The site on this actinomycete acyl carrier protein poses a mixed chemical problem: a binder must cover a patch of nonpolar side chains while accommodating the charged, mostly acidic groups around it. All structures and outcomes here are computed predictions, and none has been tested in the laboratory.

Target sequence: MTMNIEISPAELEAWLIDRVAGYLRLDAQEVDPQAPFSDLGLDSVYALTLAGDIEDALGIDVEPTLAWDYPTISALSDGLMALVRAAKEAA

Starting minibinder, 63 residues: PSPKEIELARLRRYEEKVLKEYYEFLRKKKAGLLSPEEIERRKREFRAKFKEIIAAREAIAAQ

Predicted starting complex, target first:
């Protein structure tokens, strides 16, 4: 599943919700994008897997500790949009 | 302990091993000790191991 680097903020947040829901066996509506990942039950294996999935989908390098720096889906989406914009400018 | 609990314990020990190896990889990468080619190879290897662990968790939960 590949997202292009022109993804909108809403599309990125929805994609993150779906990935996290899949990892945790939750319905997407159960995933609060404002809740800390720790409160959702996202552990290190899931968080590291998510970082790799983000790199694959966006075609950019991300720090594997990203989920600790941006501890909610909403914060992570915002941080990723900034990284995507930076990557476009560096190209 | 039940067979499911035995499987989960075995999986958790494997997870611990993989996470220790991964954090050591990150330290080497941050220290500049790995070529770009080695970094990419190890990233692919660890991604595969993490997905294997997630799949094993799901298989045990479905029992």
């Amino acid at each position: 599943m590949t997202m292009n680097i022109e993804i909108s903020p809403a599309e990125l947040e929805a994609w993150l919700i779906d990935r996290v829901a899949g990892y945790l066996r939750l319905d997407a509506q159960e995933v609060d994008p404002q809740a800390p990942f720790s409160d959702l039950g996202l552990d290190s294996v899931y968080a590291l897997t998510l970082a790799g999935d983000i790199e694959d989908a966006l075609g950019i390098d991300v720090e594997p500790t990203l989920a600790w720096d941006y501890p909610t889906i909403s914060a992570l989406s915002d941080g990723l949009m900034a990284l995507v914009r930076a990557a476009k400018e560096a190209a | 302990p039940s067979p499911k609990e035995i499987e989960l314990a075995r999986l958790r020990r494997y997870e611990e091993k993989v996470l220790k190896e991964y954090y050591e990889f990150l330290r080497k990468k941050k220290a500049g000790l790995l070529s770009p080619e080695e970094i990419e190879r190890r990233k692919r290897e660890f991604r595969a191991k993490f997905k294997e662990i997630i799949a094993a968790r799901e298989a045990i939960a479905a029992q």

The binder meets the target with two helices. Each variant makes one change to the current lead, the best design so far, and the change is carried forward only if it improves on that lead.

Binder Arg47, in helix 2, rests on target Gly52 and forms salt bridges with Glu55 and Asp56. What is the predicted binding consequence of changing arginine 47 to histidine?

Prediction: Enhanced binding, and this variant becomes the current lead. His47 gives up the salt bridges but sits against target Thr49, Gly52 and Asp53, hydrogen bonding to the Asp53 side chain and the backbone of Thr49 and Asp53. A compact polar ring seems to fit this helix surface better than a long, flexible cation.

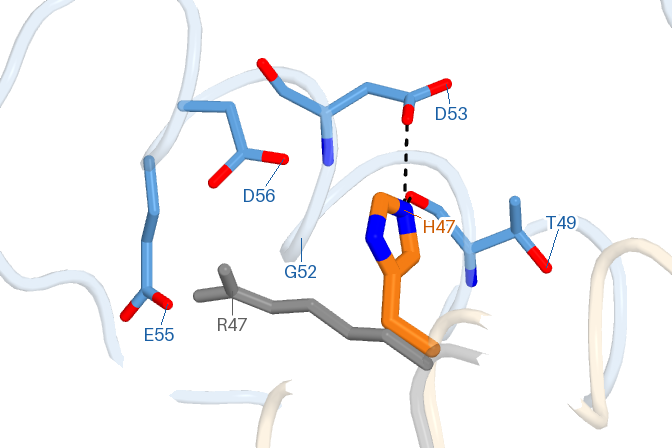
Arginine 47 to histidine, with the old side chain gray, the new one orange, and target Thr49, Gly52, Asp53, Glu55 and Asp56 blue. Each close-up shows one of several predicted models, with close polar atoms joined by dashes; the description keeps to bonds found in a majority of the models.

Binder Leu19, in helix 1, touches target Val45. If we change leucine 19 to methionine, do we lose predicted affinity?

Prediction: No, affinity is about the same, and the lead keeps leucine. Met19 contacts target Leu48 instead, apparently trading one nonpolar contact for another of similar worth.

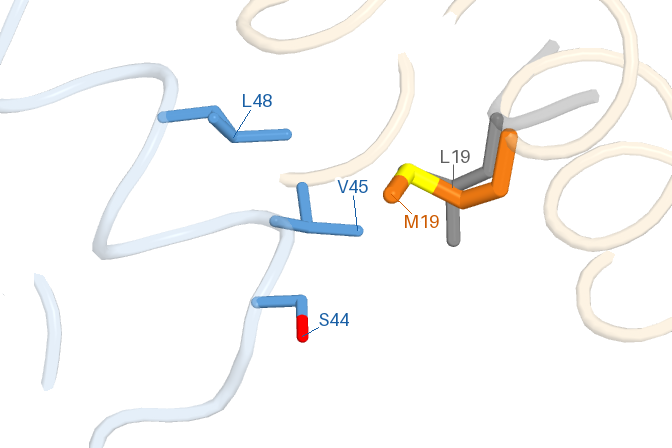
Leucine 19 to methionine, near target Ser44, Val45 and Leu48.

Binder His47 lies over target Gly52 and hydrogen bonds to Thr49 and Asp53. How does changing histidine 47 to isoleucine alter recognition of the target?

Prediction: Recognition worsens greatly. No reliable bound arrangement emerges, so new contacts cannot be described. Isoleucine's branched side chain cannot hydrogen bond, which may explain the loss.

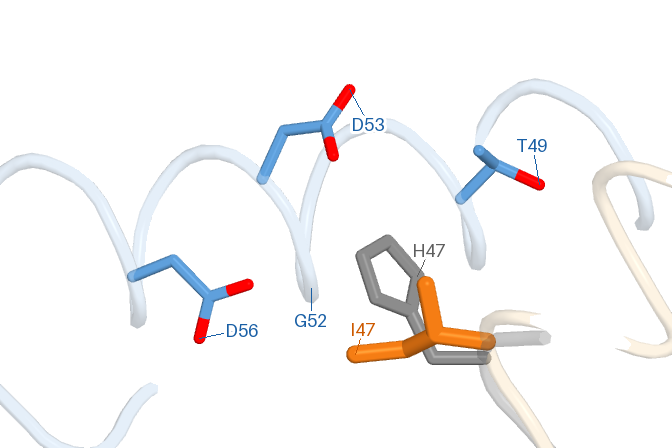
Histidine 47 to isoleucine, with target Thr49, Gly52, Asp53 and Asp56.

Binder Lys51, in helix 2, touches target Thr49 and forms a salt bridge with Asp53. How would changing lysine 51 to tyrosine affect modelled engagement?

Prediction: It strengthens engagement, and Tyr51 joins His47 in the current lead. The tyrosine lies against target Tyr23, Thr49 and Asp53 and hydrogen bonds to Arg19 and Asp53. Binder Phe50 also gains contact with target Thr49, while His47 loses its packing against Asp53. Tyrosine probably helps by combining a broad surface with a polar tip.

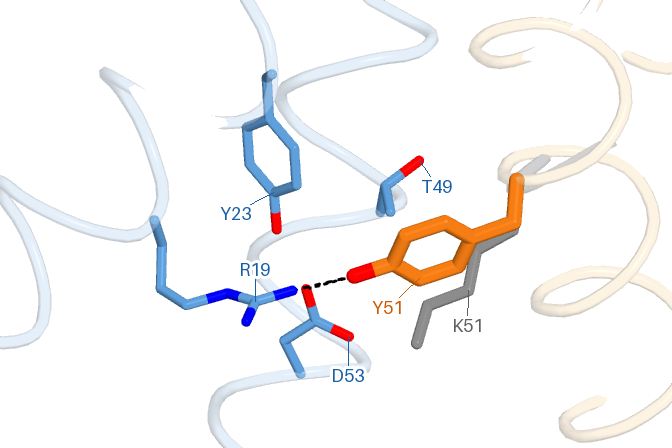
Lysine 51 to tyrosine, among target Arg19, Tyr23, Thr49 and Asp53.

Binder Ile54, in helix 2, nestles against target Tyr46 and Thr49. Is the target expected to be bound less tightly after changing isoleucine 54 to tyrosine?

Prediction: Yes, much less tightly. Tyr54 touches target Tyr23 and Tyr46 and hydrogen bonds to the Gly22 backbone, but leaves Thr49. Binder Tyr51 also loses contact with target Tyr23, suggesting that the larger ring disturbs the local fit.

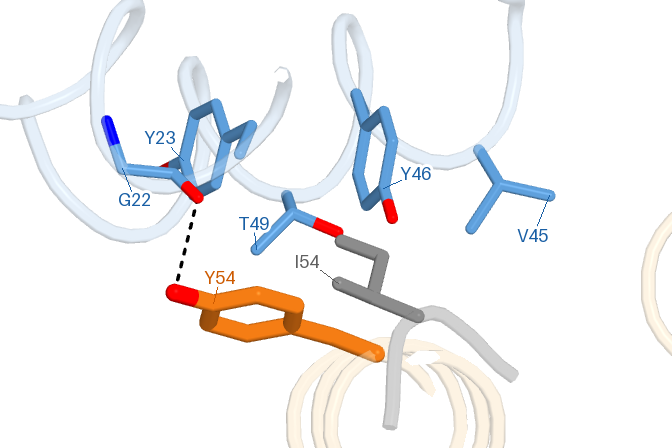
Isoleucine 54 to tyrosine, with target Gly22, Tyr23, Tyr46 and Thr49.

Binder Tyr51 contacts target Tyr23 and Thr49 and hydrogen bonds to Arg19 and Asp53. What does changing tyrosine 51 to asparagine mean for predicted binding?

Prediction: Greatly reduced binding. Asn51 only grazes target Thr49, although binder Ile54 picks up target Tyr23. Asparagine is polar but seems too short to reach tyrosine's partners.

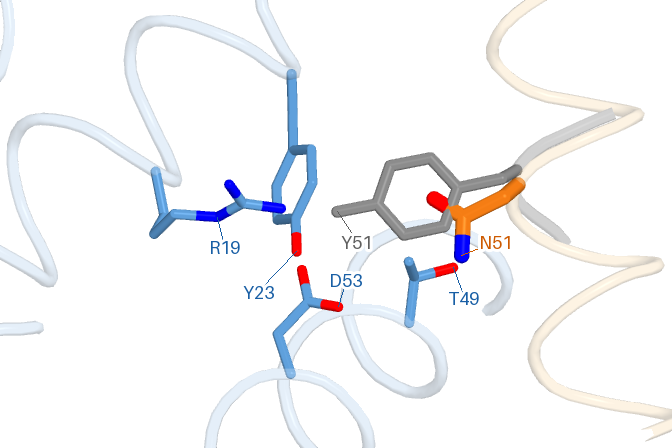
Tyrosine 51 to asparagine, with target Arg19, Tyr23, Thr49 and Asp53.

Binder Glu58, late in helix 2, lies against target Arg25 and forms a salt bridge with it. If we change glutamate 58 to histidine, do we lose predicted affinity?

Prediction: No, we gain it, and the current lead now carries His47, Tyr51 and His58. The histidine stays against target Arg25, hydrogen bonding to it and to the Tyr23 backbone. These bonds may be worth more than a salt bridge that competes with water.

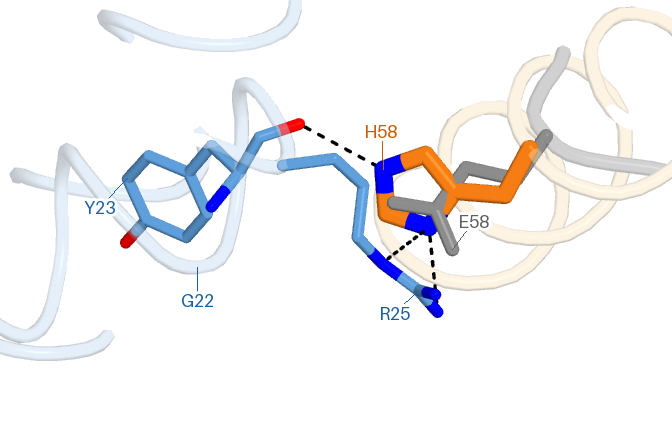
Glutamate 58 to histidine, beside target Gly22, Tyr23 and Arg25.

Binder His58 hydrogen bonds to target Arg25 and the Tyr23 backbone. How does changing histidine 58 to arginine alter recognition?

Prediction: Recognition worsens sharply. Arg58 puts a positive charge beside target Arg25, and the binder shifts, probably through repulsion. Binder His47 loses its packing on target Thr49 and its bond to the Asp53 backbone, while binder Glu15 approaches the similarly charged target Asp43.

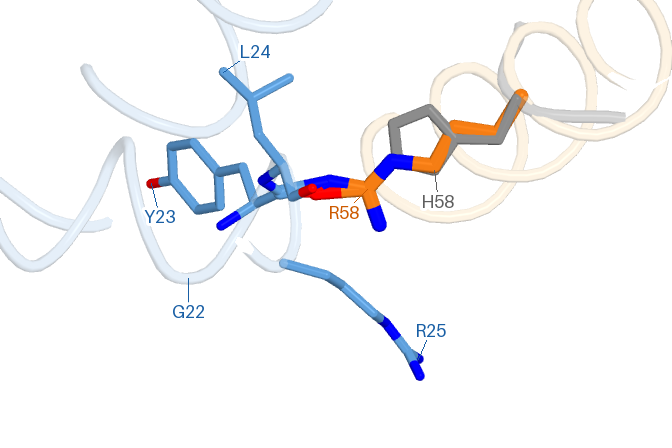
Histidine 58 to arginine, with the old binder overlaid on the new pose, near target Tyr23, Leu24 and Arg25.

Binder Tyr22, in helix 1, covers target Leu48 and Pro64. How would changing tyrosine 22 to leucine affect modelled engagement?

Prediction: It weakens engagement severely. The binder can no longer be placed on the target with confidence, so any explanation is tentative, but leucine may lack the reach and flat face needed to span this patch.

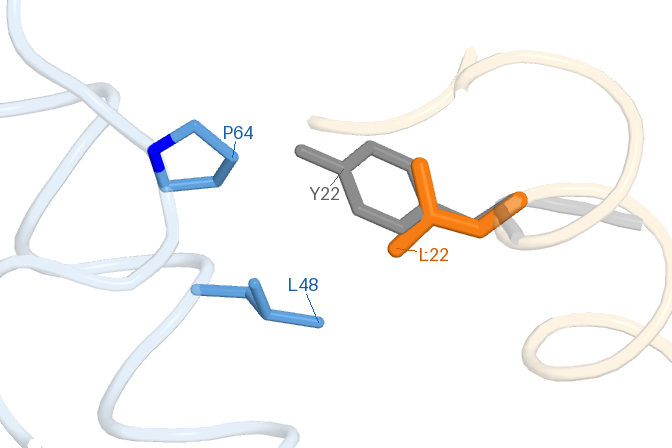
Tyrosine 22 to leucine, with the variant overlaid on the earlier design's pose, near target Leu48 and Pro64.

In the current lead, binder Tyr51 rests on target Thr49 and Asp53 and hydrogen bonds to the latter. Is the target expected to be bound less tightly after changing tyrosine 51 to threonine?

Prediction: Yes, far less tightly. Thr51 scarcely reaches target Thr49, and binder His47 loses its bond to the target Asp53 backbone. As with asparagine, the side chain is probably too short.

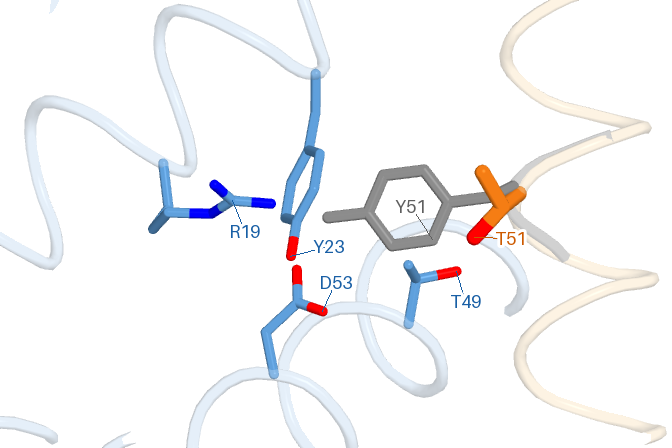
Tyrosine 51 to threonine, with target Arg19, Tyr23, Thr49 and Asp53.

Binder Arg57, in helix 2, forms a salt bridge with target Asp43 and lies along Val45 and Tyr46. What is the predicted binding consequence of changing arginine 57 to lysine?

Prediction: Reduced binding. Lys57 keeps the salt bridge but loses the contacts with Val45 and Tyr46, suggesting that arginine's broad, flat end supplies packing as well as charge.

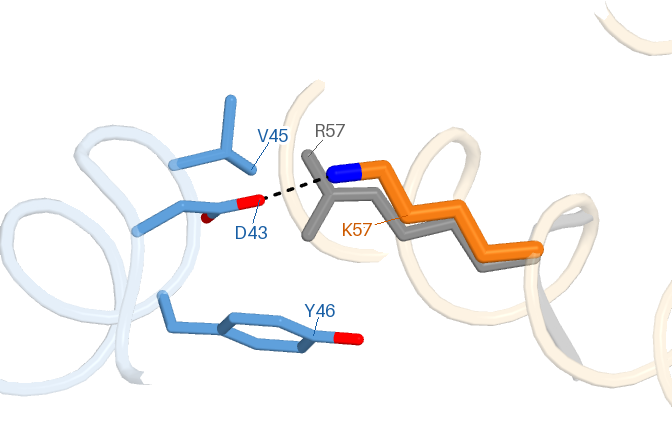
Arginine 57 to lysine, beside target Asp43, Val45 and Tyr46.

With binder Arg57 still contacting target Asp43, Val45 and Tyr46, do we lose predicted affinity by changing arginine 57 to valine?

Prediction: Yes, affinity falls steeply. Val57 merely brushes target Tyr46, and binder His47 loses its bond to the target Asp53 backbone. Removing both charge and reach likely explains why valine fares worse than lysine.

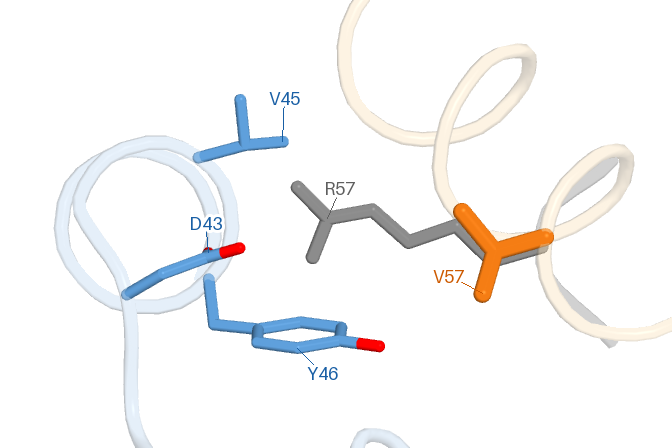
Arginine 57 to valine, beside target Asp43, Val45 and Tyr46.

At the same binder position, facing target Asp43, Val45 and Tyr46, how does changing arginine 57 to phenylalanine alter recognition?

Prediction: Recognition is much worse. Phe57 makes only glancing contact with Tyr46 and cannot form a salt bridge with Asp43. Nonpolar bulk appears to be no substitute for the charge.

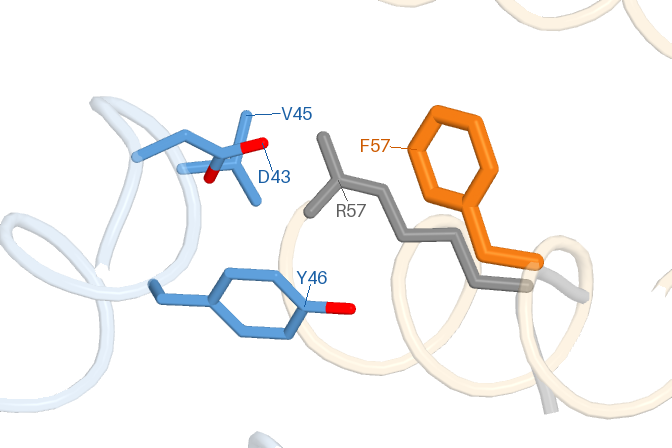
Arginine 57 to phenylalanine, beside target Asp43, Val45 and Tyr46.

Binder His58 leans on target Arg25, bonding to it and to the Tyr23 backbone. How would changing histidine 58 to serine affect modelled engagement?

Prediction: It weakens engagement. Ser58 still touches Arg25, but the hydrogen bonds are gone. The loss is smaller than with arginine, plausibly because serine brings no repelling charge.

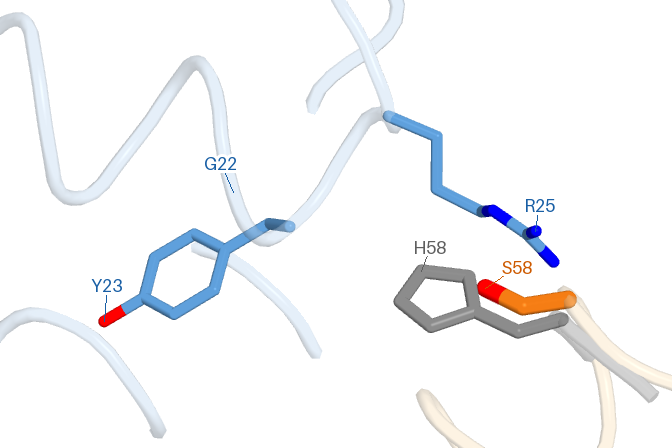
Histidine 58 to serine, near target Gly22, Tyr23 and Arg25.

Binder Leu33 sits in the loop between the helices and has no consistent contact with the target. Is binding expected to be less tight after changing leucine 33 to lysine?

Prediction: No, about equally tight, and the lead keeps leucine. Lys33 finds no lasting partner either, presumably because the loop lies away from the interface.

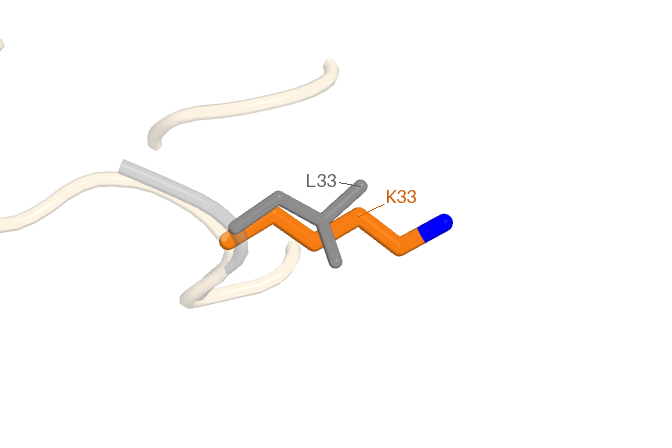
Leucine 33 to lysine, with no target residue close enough to be drawn.

Binder Tyr22 rests against target Leu48 and Pro64. What does changing tyrosine 22 to phenylalanine mean for predicted binding?

Prediction: Essentially unaltered binding, so tyrosine stays. Phe22 touches the same residues. Taken with the leucine variant, this suggests that the aromatic ring matters and the hydroxyl is dispensable.

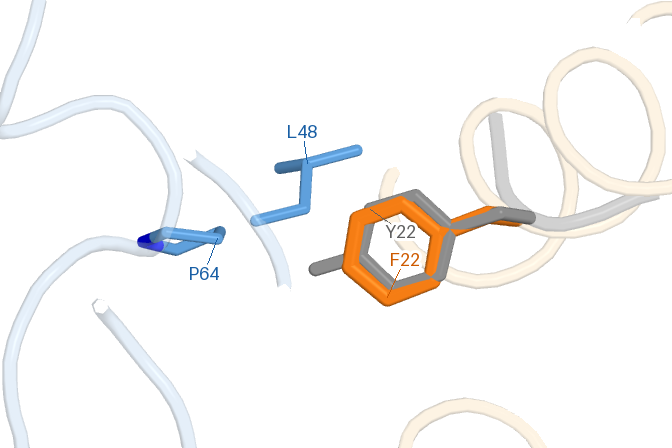
Tyrosine 22 to phenylalanine, with target Leu48 and Pro64.

Binder Tyr51 touches target Thr49 and Asp53 and hydrogen bonds to Asp53. If we change tyrosine 51 to leucine, do we lose predicted affinity?

Prediction: Yes, affinity falls a long way. Leu51 retains only the Thr49 contact. Elsewhere, binder His47 loses its bond to the target Asp53 backbone, Arg57 its contact with target Tyr46, and His58 its bond to target Arg25. Nonpolar contact alone seems insufficient to seat this part of the helix.

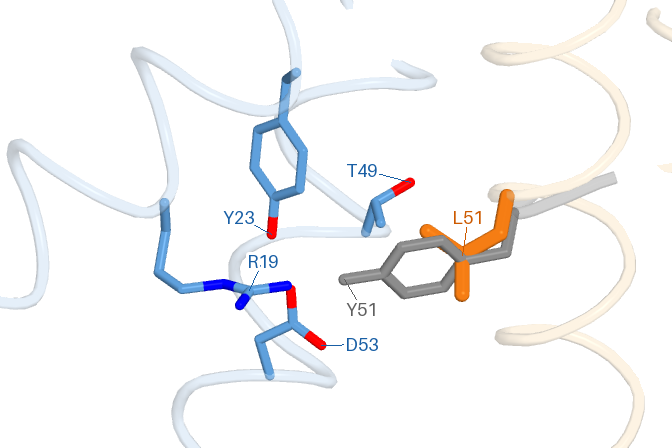
Tyrosine 51 to leucine, with target Arg19, Tyr23, Thr49 and Asp53.

The best design overall combines arginine 47 to histidine, lysine 51 to tyrosine and glutamate 58 to histidine. It is predicted to bind far better than the starting design, and its interface is modelled with confidence.

Final sequence: PSPKEIELARLRRYEEKVLKEYYEFLRKKKAGLLSPEEIERRKREFHAKFYEIIAARHAIAAQ

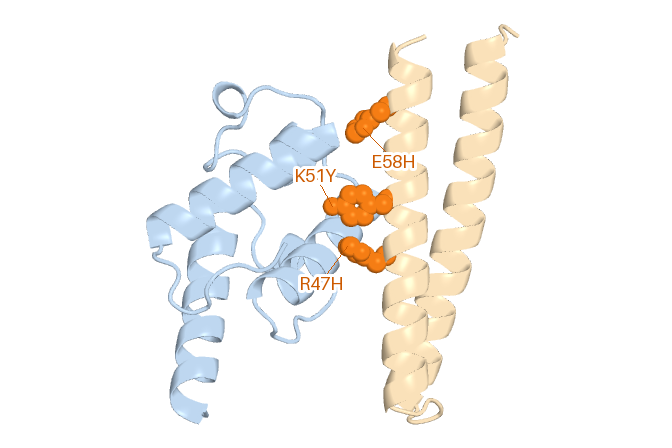
The whole final complex, with the target pale blue, the binder pale orange and the side chains that differ from the start as orange spheres.

What, then, does this target want from a binder?

The predictions favor polar rings along binder helix 2 that both pack and hydrogen bond: histidine at 47 over target Thr49, Gly52 and Asp53, tyrosine at 51 reaching target Asp53, and histidine at 58 beside target Arg25 and the Tyr23 backbone. Each replaces a salt-bridging residue, so opposite charge is not always the best match. At binder position 57, however, they favor arginine, which pairs with target Asp43 while covering Val45 and Tyr46.

For nonpolar packing, they favor an aromatic ring at binder position 22 and isoleucine over tyrosine at 54, while 19 accepts leucine or methionine. Binder Leu26, Phe50 and Ile53 add packing, and Lys43 pairs with target Glu55 and Asp61, though no variant tests these positions. The predictions argue against short or purely nonpolar side chains at binder position 51, isoleucine at 47, leucine at 22, uncharged replacements at 57, and serine or especially arginine at 58.